Mutating a minibinder against AlkB

The target is annotated as the alkylated DNA repair dioxygenase AlkB, and the sequence used here may be a single domain of it. Its binding site is a largely nonpolar helical surface, bordered by loops and polar side chains.

Target sequence: MTERFVSRHDEPLTSNDLEICQRALDGILARLKVGKDTEEAQRAAAIIIELYRQGVHQDKQLVELAAVARGVGNPD

Starting binder, 91 residues: SAEQTKQNIVGVINHMLLLAQEKVEEYKATGKLSPERVIQQLENMIKVLGKLVKEMLDENPELSDEQRQEVIDAFDEFEAKVNALIEELRA

The predicted pose of the binder on its target:
């Protein structure tokens, strides 16, 4: 099974990378009360992976950036 | 390396600008949100990214003063471009 990433970075993510991204996704979905099998979850996951590839490797930072990029419920 | 770290932070800033631009293009194409709500979302992006850029700089003490200034300049450019989008929505 191969899925082609269309980005400036084509390096495959390691299992540690994916674990961080998964934790960030779980955090944003729980915070936003969005189900895993929704298009919103898929868009959040794509944003998280792209931010990770750009160098955001802390799950809390990933969650904050993805949340504001999606414009979901965080008027601080 | 410190240079790679600087390039990574600038890359995050540039990616967030792309997402801000896409948000405005989606608004223009669909009209699903009021312009006031889109503006609020863009302002929130500036605030959150600014906070996180500061945290990323603080987390990387190896960055030189010049490398830190390049990151600050990139964020300032991001803020200026997003504020221009906000002004466009207010017109």
């Amino acid at each position: 099974m191969t899925e082609r990433f269309v980005s400036r970075h084509d390096e495959p993510l390691t299992s540690n990378d994916l674990e961080i991204c998964q934790r960030a996704l779980d955090g944003i979905l729980a915070r936003l009360k969005v189900g895993k099998d929704t298009e919103e979850a898929q868009r959040a996951a794509a944003i998280i992976i792209e931010l990770y590839r750009q160098g955001v490797h802390q799950d809390k930072q990933l969650v904050e950036l993805a949340a504001v990029a999606r414009g979901v419920g965080n008027p601080d | 390396s410190a240079e790679q770290t600087k390039q990574n932070i600038v890359g995050v800033i540039n990616h967030m600008l792309l997402l801000a631009q896409e948000k405005v293009e989606e608004y223009k194409a669909t009209g699903k949100l009021s312009p006031e709500r889109v503006i609020q979302q863009l302002e929130n992006m500036i605030k959150v990214l600014g906070k996180l850029v500061k945290e990323m700089l603080d987390e990387n003490p190896e960055l030189s003063d010049e490398q830190r200034q390049e990151v600050i300049d990139a964020f300032d450019e991001f803020e200026a471009k997003v504020n221009a989008l906000i002004e466009e929505l207010r017109a």

At the start, the binder's first helix lies against target I47, E50, L51 and Q54 to V56, and its second against target E64 and V68. Both reach target L65. Every mutation below is in the binder. All structures and binding outcomes are computed predictions, with no experimental measurements behind them.

How does the V12S, V48A mutant compare with the starting design in affinity?

Result: It is predicted to fall short, and neither mutation is kept. Binder V12, on the first helix, rests against target Q54 and V56, while V48, on the second, meets target E64 and V68. The mutant cannot be placed reliably on the target. Both replacements are smaller, so lost packing is a plausible cause.

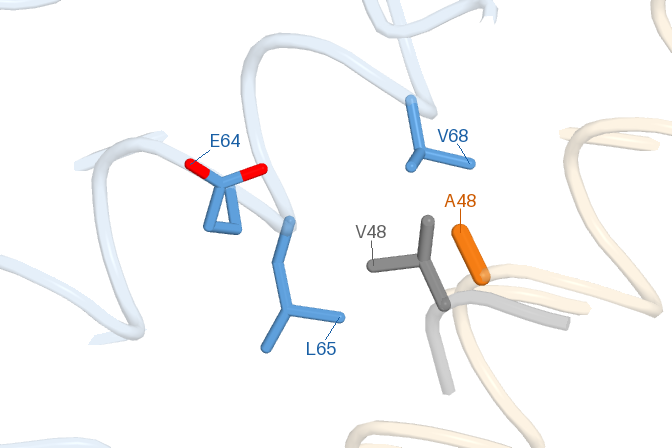
V48A beside target E64, L65 and V68, with the old side chain gray, the new one orange and target residues blue. Each close-up shows one of several predicted models, with close polar atoms joined by dashes; the discussion ignores those that don't recur across predictions.

Does the V12H, N44T mutant bind better or worse than the starting design?

Result: Worse; predicted binding drops, and the pair is discarded. Histidine puts a bulky polar ring where valine met target Q54 and V56. Threonine, on the second helix, may not reach the backbone of target N74, to which binder N44 hydrogen-bonds. No dependable complex emerges to test either idea.

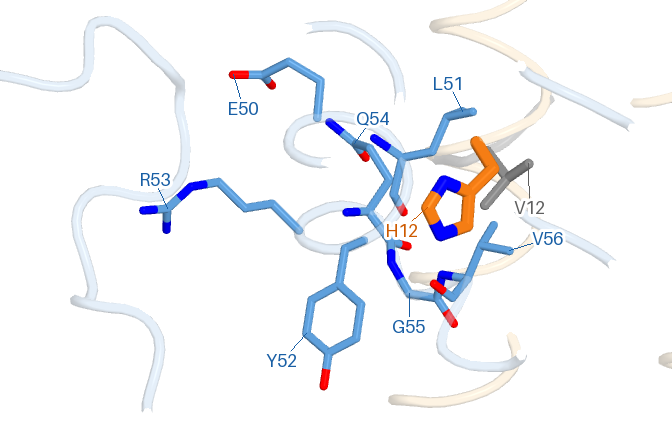
V12H, laid onto the earlier design's pose, near target L51, Q54 and V56.

In which direction do E55F and E59L together shift affinity?

Result: Downward; predicted affinity falls, so the starting design stays. On the second helix, binder E55 grazes target Q61 and binder E59 hydrogen-bonds to target Q58. The mutant's placement is uncertain, but neither new side chain can hydrogen-bond, which may suit these glutamines poorly.

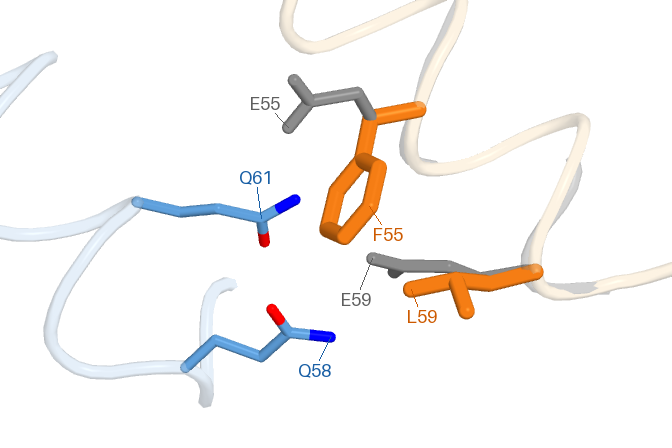
E55F and E59L, overlaid on the earlier pose, with target Q58 and Q61.

Does binding survive E55W with E59L intact?

Result: No, it is predicted to weaken, and this pair is also set aside. Tryptophan offers a larger ring near target Q61, yet again no clear binding position emerges. Both mutants give up the side chain that bonds to target Q58, making E59L a shared suspect, though it is not tested alone.

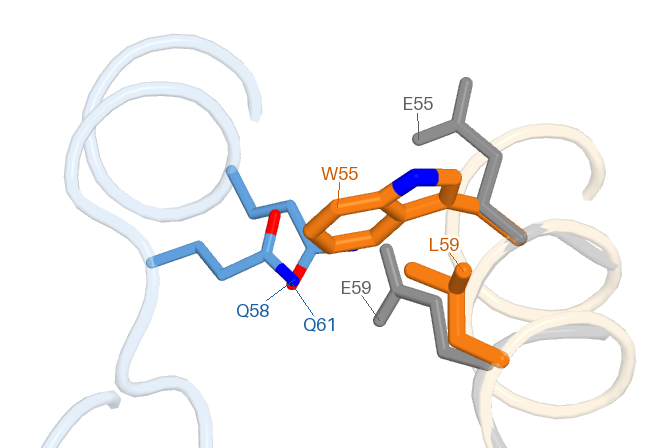
E55W and E59L, overlaid on the earlier pose, with target Q58 and Q61.

How does the V12E, L19I mutant measure up to the starting design?

Result: It trails in predicted affinity and is dropped. Glutamate brings a charge beside nonpolar target V56, while isoleucine reshapes the first-helix side chain that lay against target I47 and A69. Burying a charge or disturbing that fit could be costly, but the new contacts are unresolved.

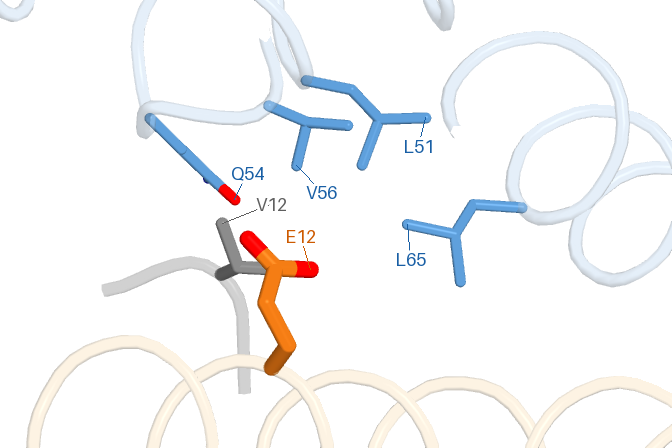
V12E among target L51, Q54, V56 and L65.

Is binding better or worse with L49R and M56V?

Result: Worse, by prediction, and neither is carried forward. On the second helix, binder L49 only brushes target L65, as binder M56 does target Q61. Such light contacts do not explain the loss, and the mutant has no trustworthy bound structure.

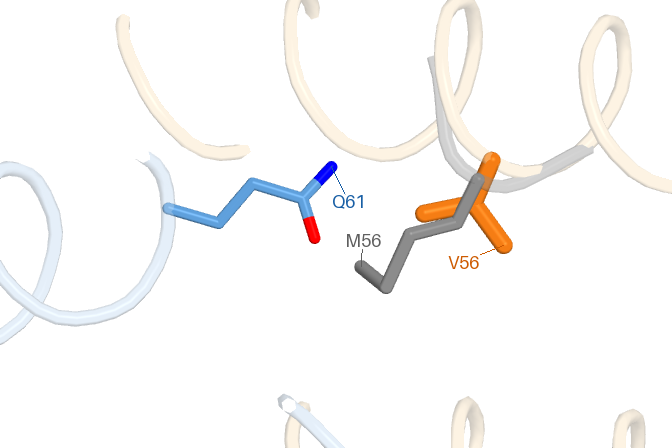
M56V, laid onto the earlier pose, beside target Q61.

Which way does L19A move affinity?

Result: Downward; affinity is expected to drop, so leucine stays. Binder L19 reaches target I47 and A69, a gap that alanine's methyl group is unlikely to fill. Although the mutant's position is uncertain, this single mutation suggests that nonpolar bulk here helps hold the interface together.

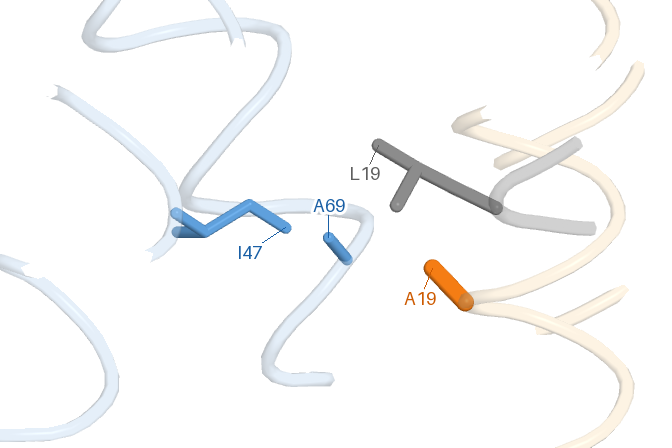
L19A with target I47 and A69.

Does binding hold up under M16T and M45R?

Result: No, computed binding weakens, and both methionines stay. Binder M16 lies against target L65, and binder M45 against target V68. A short polar threonine and a charged arginine probably suit this greasy patch less well, though the mutant cannot be positioned with confidence and either could be responsible.

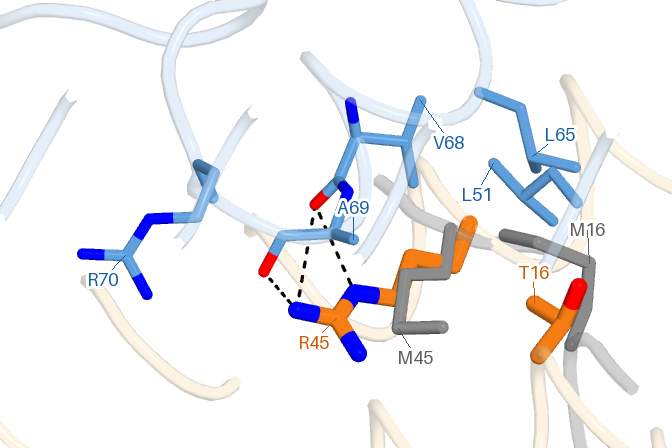
M16T and M45R near target L51, L65, V68, A69 and R70.

How does the N44V mutant compare with the starting design?

Result: Predicted affinity matches closely, and the mutation is not adopted. The hydrogen bond to the backbone of target N74 gives way to nonpolar contact with target V68. The binder also shifts, its E26 forming a salt bridge with target R70 and its E55 a hydrogen bond with target Q61. These gains may simply offset the loss.

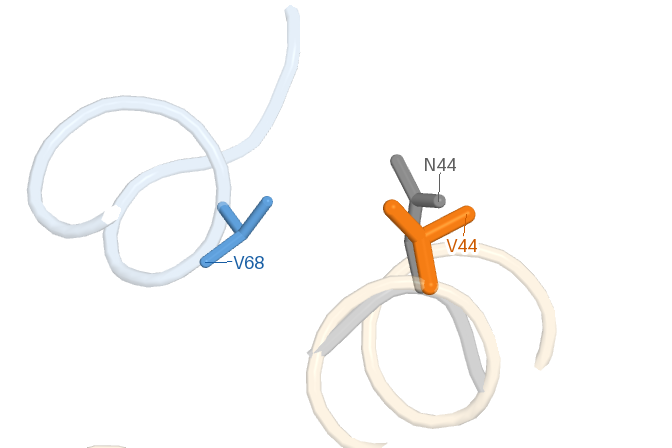
N44V beside target V68, with the old binder laid onto the new pose.

Does the K23L mutant bind better or worse?

Result: Neither; predicted binding is about the same, and the starting design remains the best design so far. Binder K23, on the first helix, donates a hydrogen bond to the backbone of target A69, whereas leucine finds no lasting partner. That bond apparently adds little, perhaps because water competes for it.

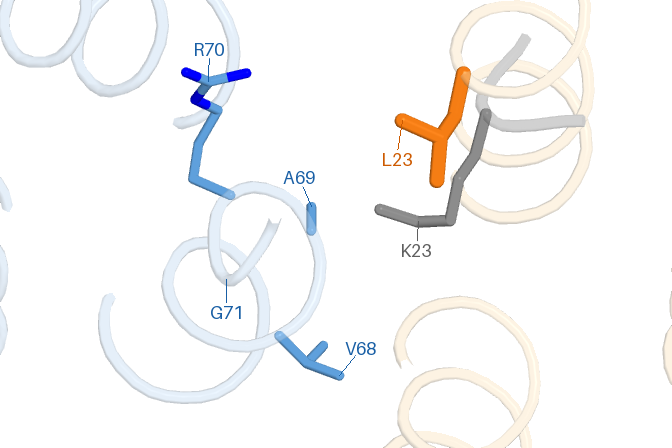
K23L near target V68, A69, R70 and G71.

In which direction do M16I and M56H shift affinity?

Result: Downward in the prediction, so both are discarded. Isoleucine branches close to the backbone and may fit target L65 less well than flexible methionine. Histidine alters a position with only a glancing contact to target Q61. Position 16 seems the likelier cause, but there is no reliable complex to support that.

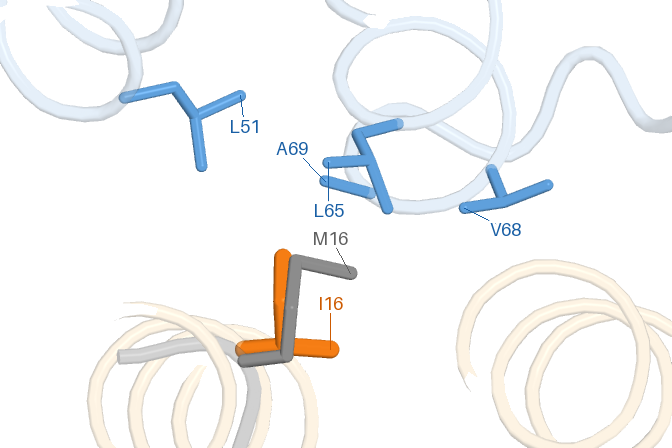
M16I among target L51, L65, V68 and A69.

Does binding survive H15Y intact?

Result: Yes, and predicted binding improves greatly, making this the best design so far. Binder H15, on the first helix, lies against target E50 and L51. Tyrosine keeps both and extends to target I47, while binder N8 gains contact with target Q54. The larger ring probably covers this nonpolar stretch of helix more fully.

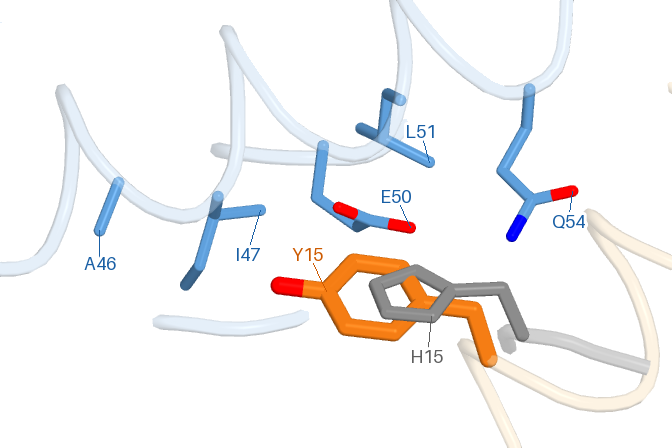
H15Y against target A46, I47, E50, L51 and Q54.

How does adding N8L and K51L compare with H15Y alone?

Result: It falls far short in predicted affinity, and only H15Y is carried forward. Leucine at binder position 8 still touches target Q54. On the second helix, K51L removes a salt bridge to target E64 and offers no stable contact in its place, although binder L19 picks up target A69. Losing polar groups at the rim may be costly, but the two effects cannot be separated.

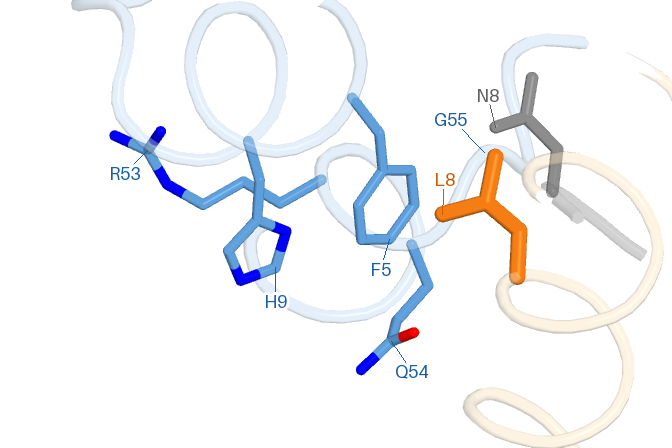
N8L near target F5, H9, R53, Q54 and G55.

Does the H15Y design bind better or worse with V12T and E26D added?

Result: Better; predicted binding improves, and both are kept. Threonine preserves valine's branched shape and its contact with target V56, which may distinguish it from serine, histidine and glutamate. On the same helix, E26D reduces a salt bridge with target R43 to a faint touch. Binder N8 gains target G55 and binder L52 gains target E64, so the fit may adjust subtly, but the contacts give no clear reason for the gain.

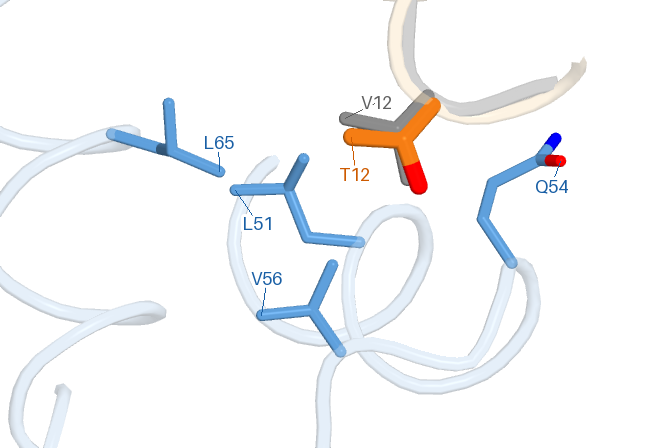
V12T among target L51, Q54, V56 and L65.

Which way do Q41E and L52Y move affinity from the best design so far?

Result: Upward; predicted affinity rises, and both second-helix mutations are kept. Binder position 41 stays against target G71. Tyrosine at 52 retains target Q61 and L65 and trades target E64 for V56. Binder M45 gains target A69, and binder V48 gains target L65. Broader packing may explain the pair's benefit, even as binder K51 loses its salt bridge to target E64 and ends up near the like-charged target K60.

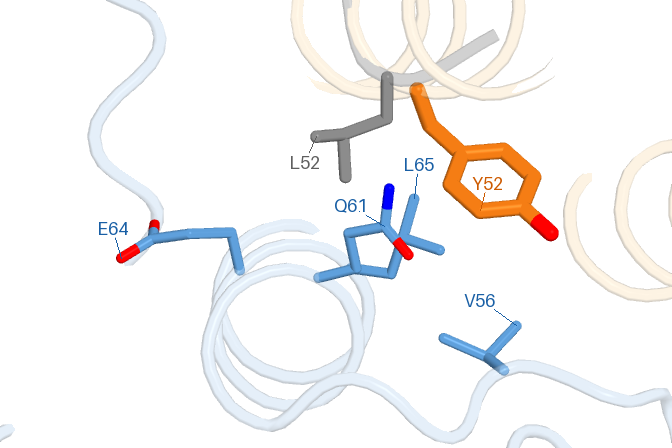
L52Y with target V56, Q61, E64 and L65.

Does that design's binding survive K47L and Y52I intact?

Result: No, it is predicted to weaken, and neither is kept. Binder position 47, on the second helix, touches target P75 as either residue. Isoleucine at 52 holds target Q61 and L65 but no longer reaches target V56, which binder M56 now contacts. Binder V48 also loses target L65. Reduced packing plausibly outweighs relief of the repulsion between binder K51 and target K60.

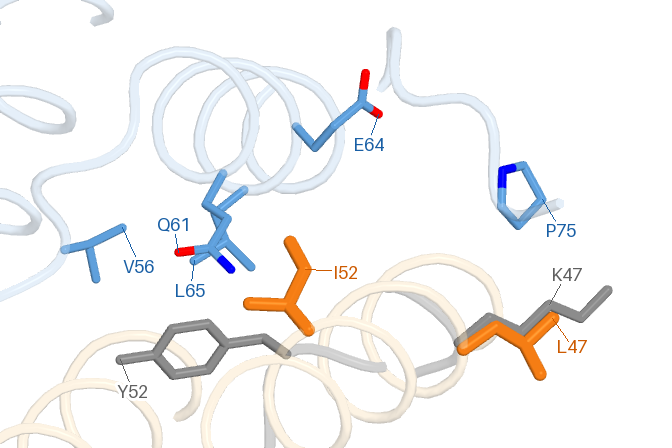
Y52I and K47L with target V56, Q61, E64, L65 and P75.

The best design overall carries V12T, H15Y, E26D, Q41E and L52Y. It is predicted to bind far better than the start, with a confidently modelled interface.

Final sequence: SAEQTKQNIVGTINYMLLLAQEKVEDYKATGKLSPERVIQELENMIKVLGKYVKEMLDENPELSDEQRQEVIDAFDEFEAKVNALIEELRA

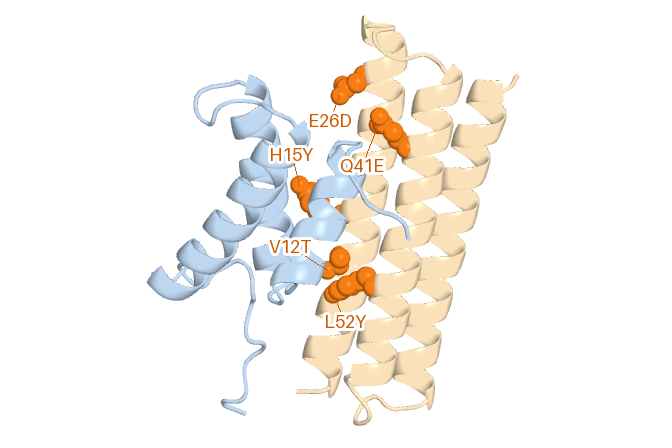
The whole final complex, with the target pale blue, the binder pale orange and side chains that differ from the start as orange spheres.

For this target, the predictions favor a nonpolar core flanked by aromatic rings. The clearest preference is tyrosine at binder position 15, covering target I47, E50 and L51, along with leucine at binder position 19 against target I47. Paired mutations also support tyrosine at 52, spanning target V56, Q61 and L65, and keeping binder M16, M45 and V48 over target L65 and V68. Binder position 12 appears to suit a compact branched side chain, threonine or valine.

The predictions argue against shrinking these core side chains or putting charges among them. At the rim, they favor keeping binder positions 8, 51, 55 and 59 polar, although that evidence also comes from pairs. Binder positions 23 and 44 look more forgiving, since each can give up its hydrogen bond to the target backbone with little change in predicted binding.